# Designing a minibinder against archaeal Rpo5

A binder for this site on Rpo5, a subunit of archaeal DNA-directed RNA polymerase, faces two kinds of chemistry side by side. A helix rich in carboxylates runs beside a patch of aliphatic and aromatic side chains, so one small protein has to accommodate both charge and a greasy surface.

Target sequence: MKKIDPTHHELVPEHVVLEEEEVEDLLQIYNITRDKLPLIKAADPVVKAIGARPGQVVKIIRRGSPAGEAVTYRLIIK

Starting binder, 89 residues: SSLSESQVEALAKMSARKMIRGILIILRNMIIENGEEPLTMGDYEYLFQQSKEEYARLENEGASKEEIAQKVFDFALDLIDEIRAAKNQ

This is the structural model for those sequences.
Amino acid sequence: MKKIDPTHHELVPEHVVLEEEEVEDLLQIYNITRDKLPLIKAADPVVKAIGARPGQVVKIIRRGSPAGEAVTYRLIIK
Amino acid sequence: SSLSESQVEALAKMSARKMIRGILIILRNMIIENGEEPLTMGDYEYLFQQSKEEYARLENEGASKEEIAQKVFDFALDLIDEIRAAKNQ
Repeated sequence: MKKIDPTHHELVPEHVVLEEEEVEDLLQIYNITRDKLPLIKAADPVVKAIGARPGQVVKIIRRGSPAGEAVTYRLIIK
Repeated sequence: SSLSESQVEALAKMSARKMIRGILIILRNMIIENGEEPLTMGDYEYLFQQSKEEYARLENEGASKEEIAQKVFDFALDLIDEIRAAKNQ
């Protein structure tokens, strides 16, 4: 039986871990603190599969909706 | 709107990453002061990535740091107009 890789499932959006410098740049430019970001748990299957850890920020890219491509950012928490 | 001479001088002393960050902070402050619709965090990520490419292009063409600061600012300002136009469709 083939194991399902959650990062390659057709209905799972792309998750990309941002570099720490990029996160700091975006937070300063947008003028928010890290705690104002929406959250995602480290236990999330996709977060685990890409090896991301609490404190990192993931960019989530959703494609194929009628509105086109949507991008969100989430802070990984325990 | 445009960068002041003192802003250009300050930006010209920065690394590429810090210069682009500074430019985008200036533009965000102008947006707020003018009462314009805010850009999203994703819009700023896009602006940052595109500005890095423009910076590199200008650097390869031999532009001075002062020239790069002004031209990247103008580039980012134009790109903001394009972002807004795309959202209104």

All structures and binding effects here are predictions from scoring modelled interfaces, and none is measured. The binder meets the target with its second and third helices. Every mutation is in the binder, and each variant is made from, and compared with, the best design so far.

## The binder's second helix and its neighbours

With p.Ile25Val, the score is essentially unchanged, and the starting design stays. Both side chains rest against target Ile29, so the extra carbon of isoleucine seems to add little.

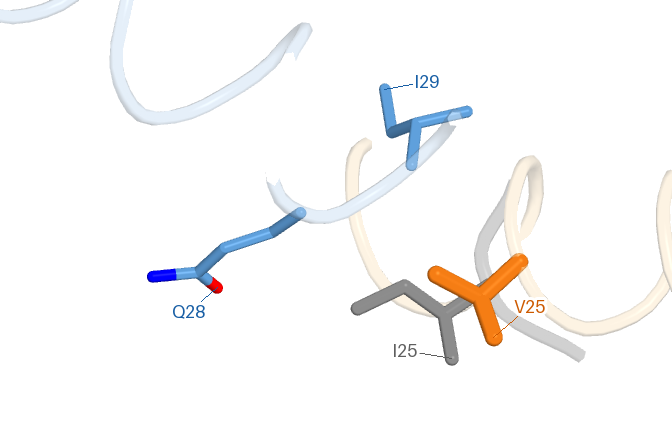
The p.Ile25Val site beside target Gln28 and Ile29, with the old side chain gray, the new one orange and target residues blue. Only one of the repeated predictions is pictured each time, with dashes for its possible hydrogen bonds; some don't hold up in repeat predictions, and the text doesn't count them.

The variant p.Arg17Ser/p.Leu39Arg is far less likely to bind, by the model, which cannot place it reliably. Serine cannot replace the salt bridges from binder Arg17 to target Glu21 and Asp25. Binder Leu39, in a loop, only grazes target Tyr30, so the lost arginine is the likelier cause.

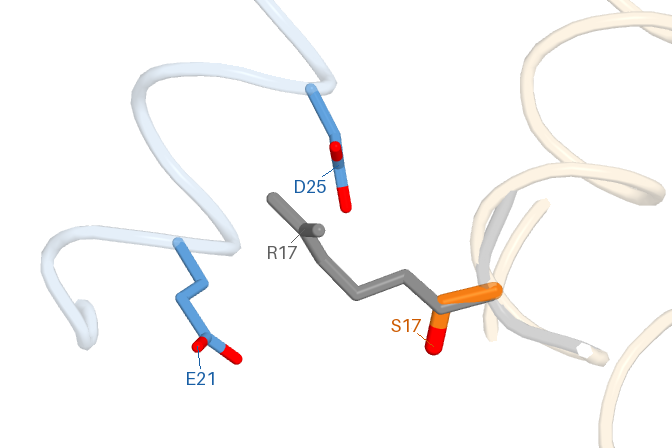
The p.Arg17Ser site near target Glu21 and Asp25, laid onto the earlier design's pose.

For p.Arg17Asn/p.Arg28His, the score is far inferior and the binding position uncertain. Besides losing the charge at position 17, the binder gives up Arg28, which hydrogen-bonds to the backbone of target Ile29 and Tyr30. Both replacements are shorter and may fail to reach.

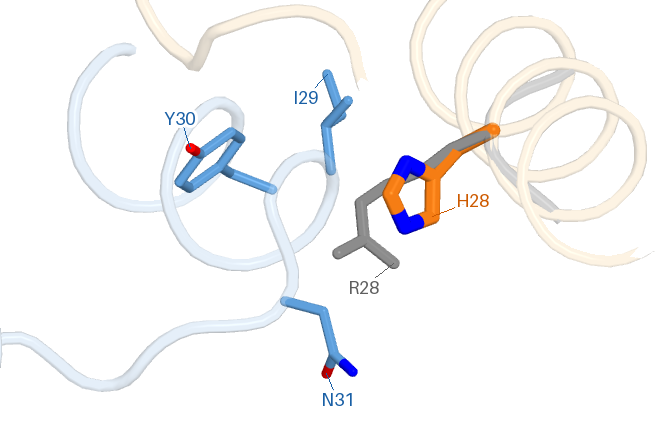
The p.Arg28His site near target Ile29, Tyr30 and Asn31, laid onto the earlier design's pose.

The model makes p.Leu24Ile/p.Met41Lys much less likely to bind, with no dependable pose. The first mutation is a conservative swap beside target Ile29. The second puts a charge where methionine nestles among target Leu26, Tyr30, Leu37 and Tyr73, and burying it would probably be costly.

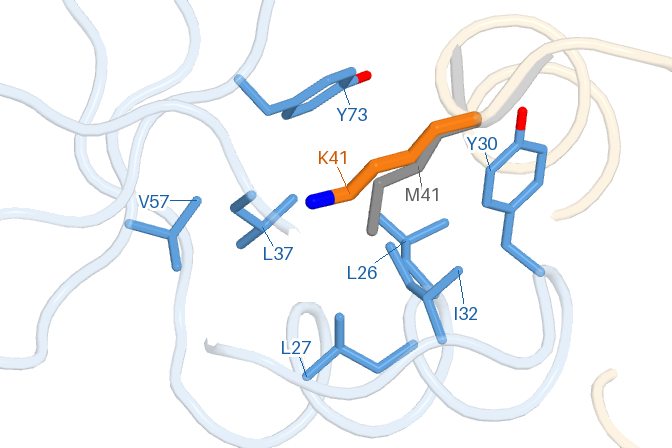
The p.Met41Lys site among target residues including Leu26, Tyr30, Leu37 and Tyr73, laid onto the earlier design's pose.

## The third helix and the target's nonpolar patch

The single mutation p.Gly42Ala is far superior by the score and becomes the best design so far. Glycine scarcely reaches target Tyr73, whereas alanine's methyl meets both Val71 and Tyr73 on the target's strand. It plausibly fills a small gap, and alanine also favors a helix more than glycine does.

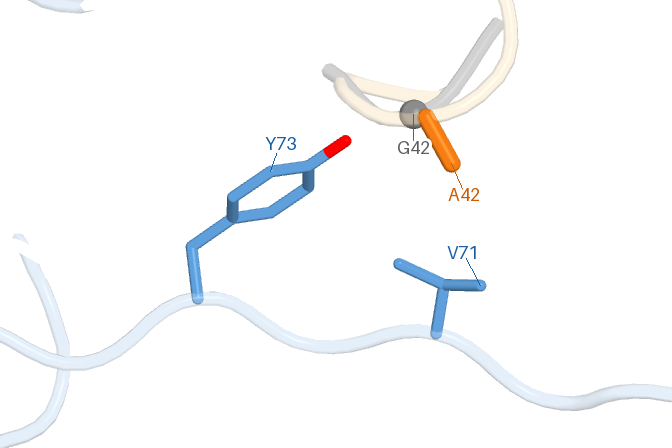
The p.Gly42Ala site beside target Val71 and Tyr73.

Next, p.Lys13Gly/p.Phe48Leu is more likely to bind, by the model, and both mutations are carried forward. Binder position 13, in the first helix, has no lasting target contact in either form. Leu48 keeps phenylalanine's contact with target Ile29 but no longer touches target Asp25. Withdrawing a nonpolar ring from a carboxylate may help, though neither mutation is tested alone.

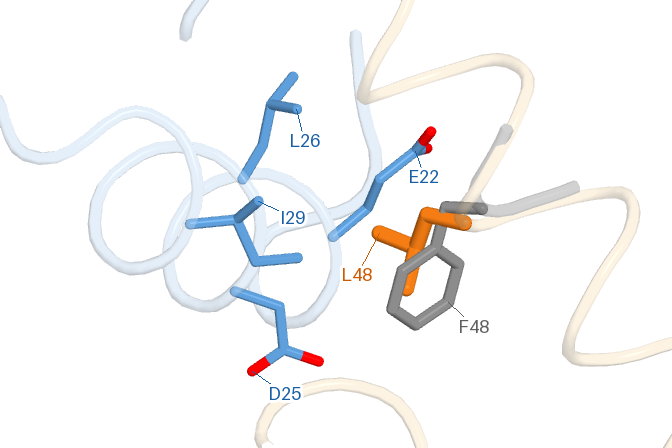
The p.Phe48Leu site near target Glu22, Asp25, Leu26 and Ile29.

The score also finds p.Glu33Lys/p.Met41Leu superior, making it the best design so far. Binder Leu41 retains target Leu26, Tyr30 and Tyr73 but lets go of Leu37, while binder Leu48 shifts from target Ile29 to Leu26. Binder Lys33 makes no stable contact, although its charge could suit the acidic site from a distance. Either mutation may account for the gain.

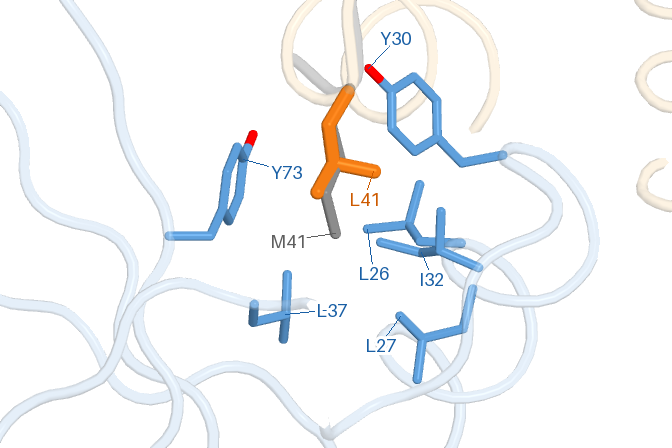
The p.Met41Leu site among target residues including Leu26, Tyr30, Leu37 and Tyr73.

## The flanks of the patch and the target's Lys59

The pair p.Ile25Arg/p.Ala42Leu is far inferior by the score. Binder Arg25 adds a hydrogen bond to the backbone of target Gln28, and binder Leu42 still meets target Val71 and Tyr73, gaining a backbone hydrogen bond to the latter. However, binder Leu41 loses target Leu26, and binder Arg21 loses target Ile29. The bulkier side chains may push the helices out of their close fit.

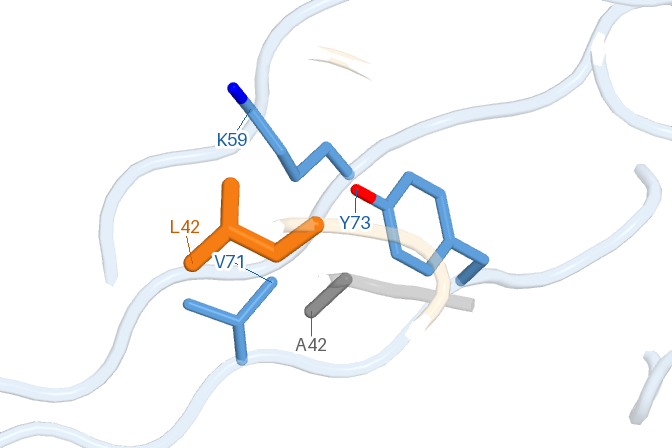
The p.Ala42Leu site near target Lys59, Val71 and Tyr73.

By the model, p.Leu48Phe/p.Lys52Met is much less likely to bind. The restored ring lies against target Asp25 and Ile29 instead of Leu26, and binder Arg17 loses a salt bridge to target Glu24. Binder position 52 has no persistent contact either way, but methionine there removes a positive charge, which may add to the cost.

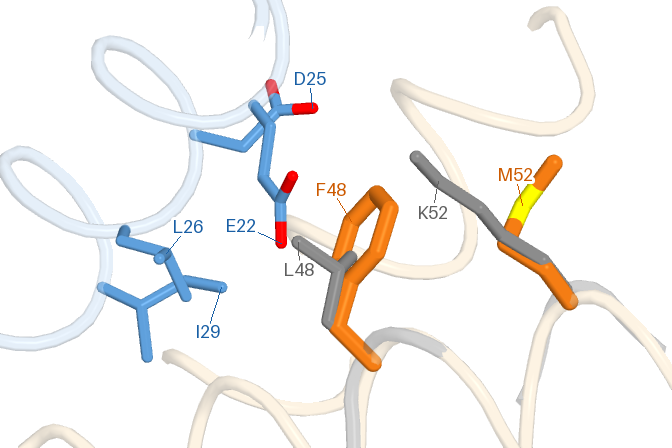
The p.Leu48Phe/p.Lys52Met variant near target Glu22, Asp25, Leu26 and Ile29.

With p.Leu39Gln/p.Ala42Lys, the score is far inferior and the model settles on no clear arrangement. Binder Leu39 is peripheral, so suspicion falls on the long, charged lysine, which replaces a methyl tucked against target Val71 and Tyr73.

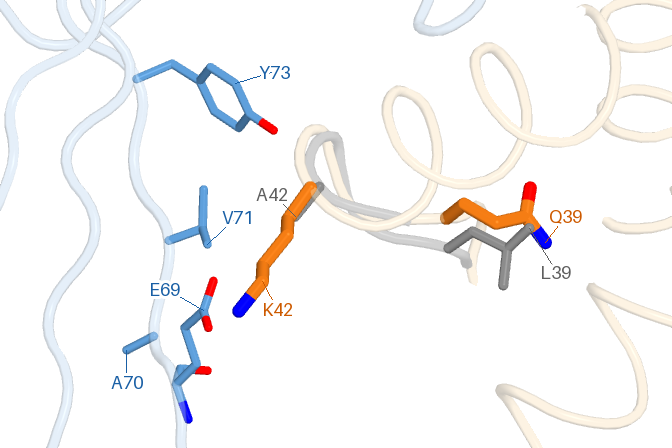
The p.Leu39Gln/p.Ala42Lys variant near target Glu69, Ala70, Val71 and Tyr73, laid onto the earlier design's pose.

The variant p.Arg21Leu/p.Glu45Leu is far less likely to bind, by the model. Binder Arg21 gives up a salt bridge to target Asp25 and a hydrogen bond to target Gln28. Binder Glu45 gives up the same kinds of bond to target Lys59 and Tyr73, respectively. Both leucines still touch the target, but nonpolar contact apparently cannot make up for the combined loss.

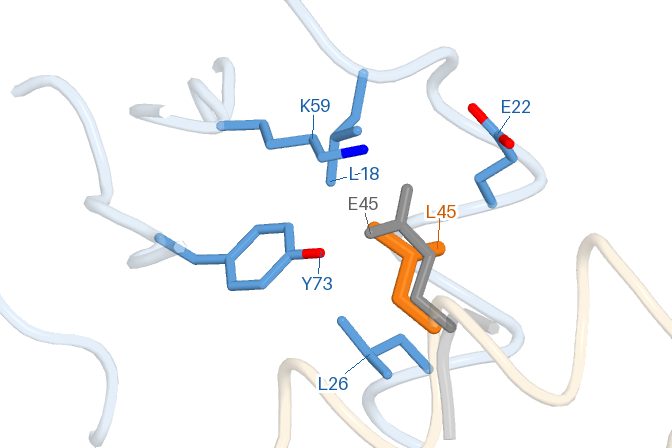
The p.Glu45Leu site near target Leu18, Glu22, Leu26, Lys59 and Tyr73.

For p.Leu41Arg/p.Glu45Met, the score is much inferior, with no trustworthy pose. Arginine brings charge into the nonpolar patch, while methionine cannot pair with target Lys59. Either could be enough to unseat the third helix.

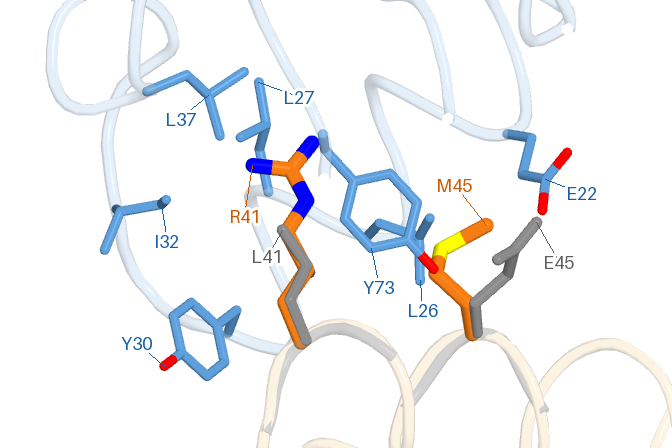
The p.Leu41Arg/p.Glu45Met variant near target Glu22, Leu26, Tyr30 and Tyr73, laid onto the earlier design's pose.

## The acidic helix and the pocket beside it

The model rates p.Arg17Ala/p.Arg28Gly far less likely to bind and cannot position it with confidence. At this stage binder Arg17 pairs with target Glu21, Glu24 and Asp25, while binder Arg28 hydrogen-bonds to the backbone of target Ile29. Removing both presumably loosens the second helix at two separate points.

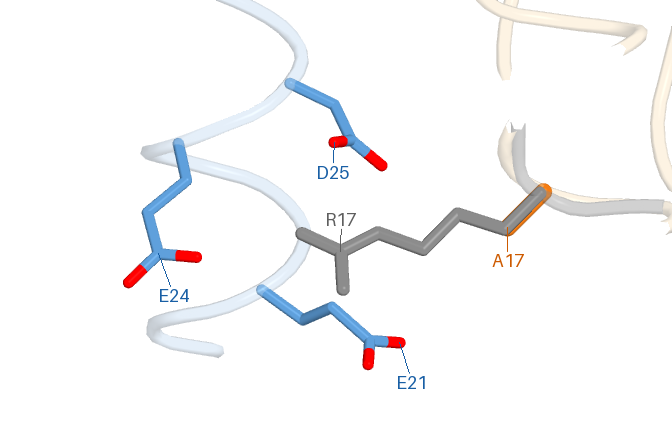
The p.Arg17Ala site near target Glu21, Glu24 and Asp25, laid onto the earlier design's pose.

The combination p.Leu41Arg/p.Leu48Phe is far inferior by the score, and its placement is unresolved. Both leucines that meet target Leu26 are replaced. Other variants with Phe48 keep a defined pose, which points to the charged Arg41 as the main problem.

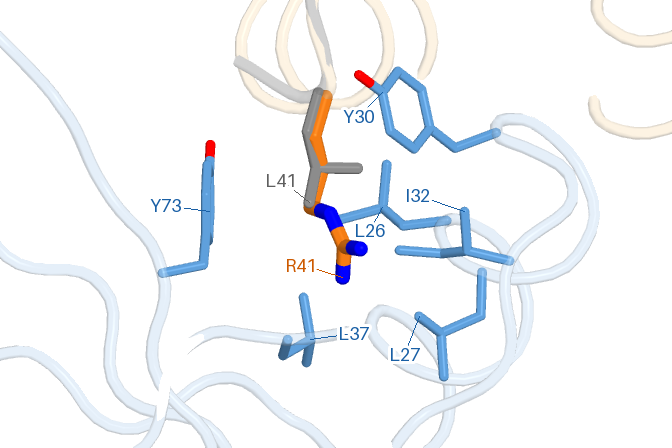
The p.Leu41Arg site among target residues including Leu26, Tyr30 and Tyr73, laid onto the earlier design's pose.

Restoring two starting residues with p.Leu41Met/p.Leu48Phe leaves the binder less likely to bind, by the model. Binder Met41 regains target Leu37, and binder Phe48 trades target Leu26 for Asp25 and Ile29. Since Gly13 and Lys33 stay in the binder, the leucines as a pair appear to matter in their own right.

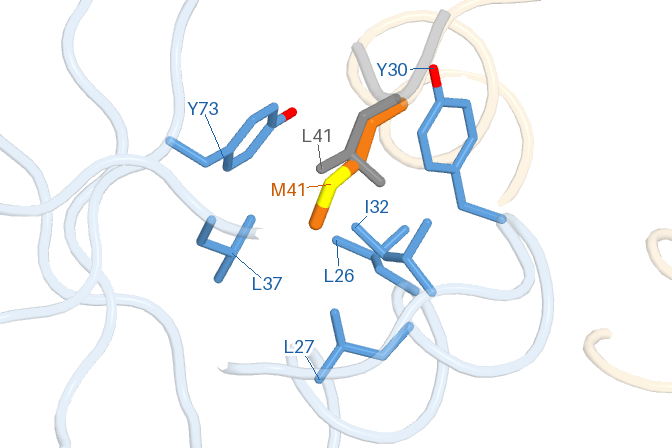
The p.Leu41Met site among target residues including Leu26, Tyr30, Leu37 and Tyr73.

By the score, p.Glu45Asp/p.Leu48Tyr is about level with the best design so far, which stays. Binder Asp45 keeps the bonds to target Lys59 and Tyr73 without crowding the like-charged target Glu22. Binder Tyr48 touches target Leu26 and, unlike phenylalanine, hydrogen-bonds to target Asp25. Binder Gln49 and Lys52 also engage target Glu22. These gains may be offset as binder Leu41 and Ala42 lose target Leu26 and Tyr73, respectively.

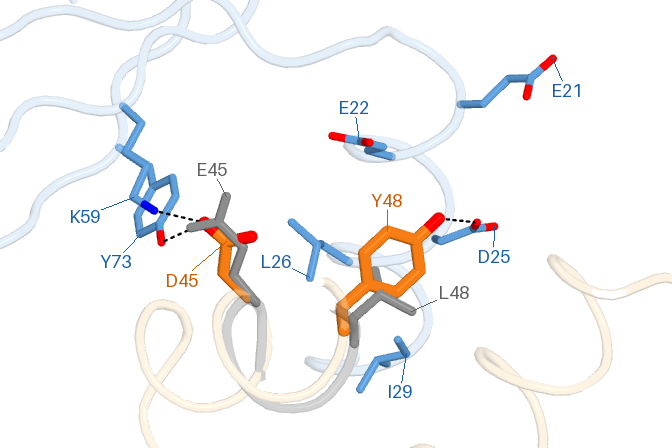
The p.Glu45Asp/p.Leu48Tyr variant near target residues including Glu22, Asp25, Leu26, Lys59 and Tyr73.

On its own, p.Leu41Glu is far less likely to bind, by the model, and yields no reliable complex. A carboxylate replaces the leucine lying against target Leu26, Tyr30 and Tyr73. Together with the lysine and arginine variants, this suggests that the pocket rejects charge of either sign.

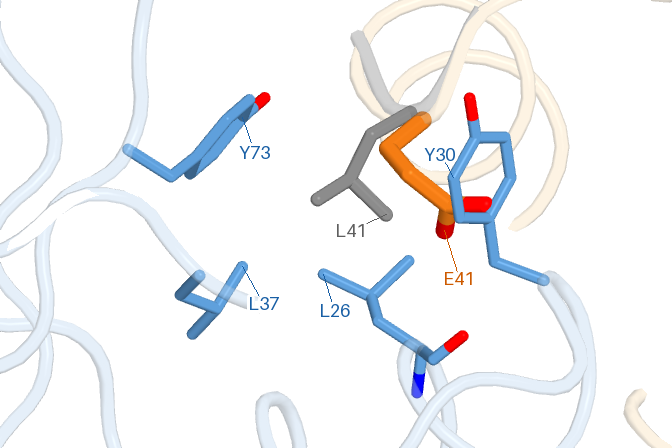
The p.Leu41Glu site near target Leu26, Tyr30, Leu37 and Tyr73, laid onto the earlier design's pose.

The single mutation p.Arg17Gln is far inferior by the score, with the pose again uncertain. Glutamine can donate hydrogen bonds but lacks the charge and reach to form salt bridges with target Glu21, Glu24 and Asp25. Losing this arginine alone is enough to disrupt the modelled interface.

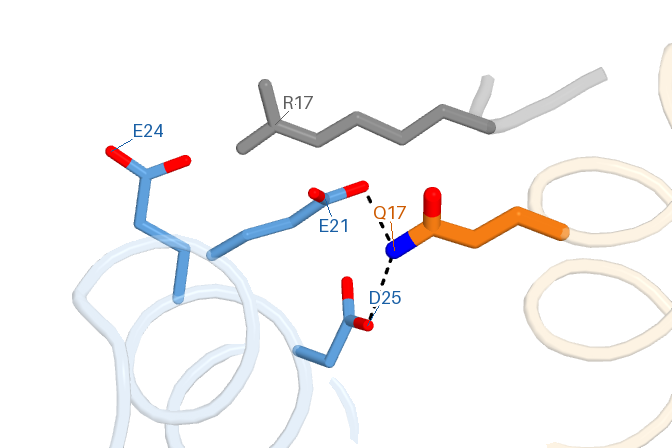
The p.Arg17Gln site near target Glu21, Glu24 and Asp25.

## The whole interface

The best design overall carries p.Lys13Gly/p.Glu33Lys/p.Met41Leu/p.Gly42Ala/p.Phe48Leu. It is far superior to the start by the score, and its interface is predicted with confidence.

Final binder: SSLSESQVEALAGMSARKMIRGILIILRNMIIKNGEEPLTLADYEYLLQQSKEEYARLENEGASKEEIAQKVFDFALDLIDEIRAAKNQ

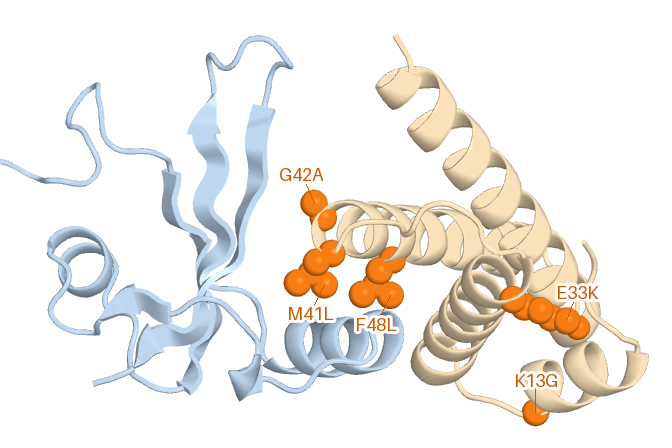
The final complex, with the target pale blue, the binder pale orange and side chains that differ from the start as orange spheres.

The predictions favor arginine at binder position 17, facing the target's acidic helix. Binder Arg21 and Arg28 add polar bonds further along, though they are changed only alongside other residues. Binder Leu24, Tyr44 and either isoleucine or valine at 25 cover target Ile29.

On the third helix, the model prefers an uncharged, nonpolar residue at 41, alanine at 42 against target Val71 and Tyr73, and a carboxylate at 45 for target Lys59. Leucines at 41 and 48 do well together, and Tyr48 is tolerated in combination with Asp45. The predictions argue most clearly against losing Arg17 or placing a charge at 41. With less certainty, they also disfavor bulk at 42, a nonpolar residue at 45 and phenylalanine at 48.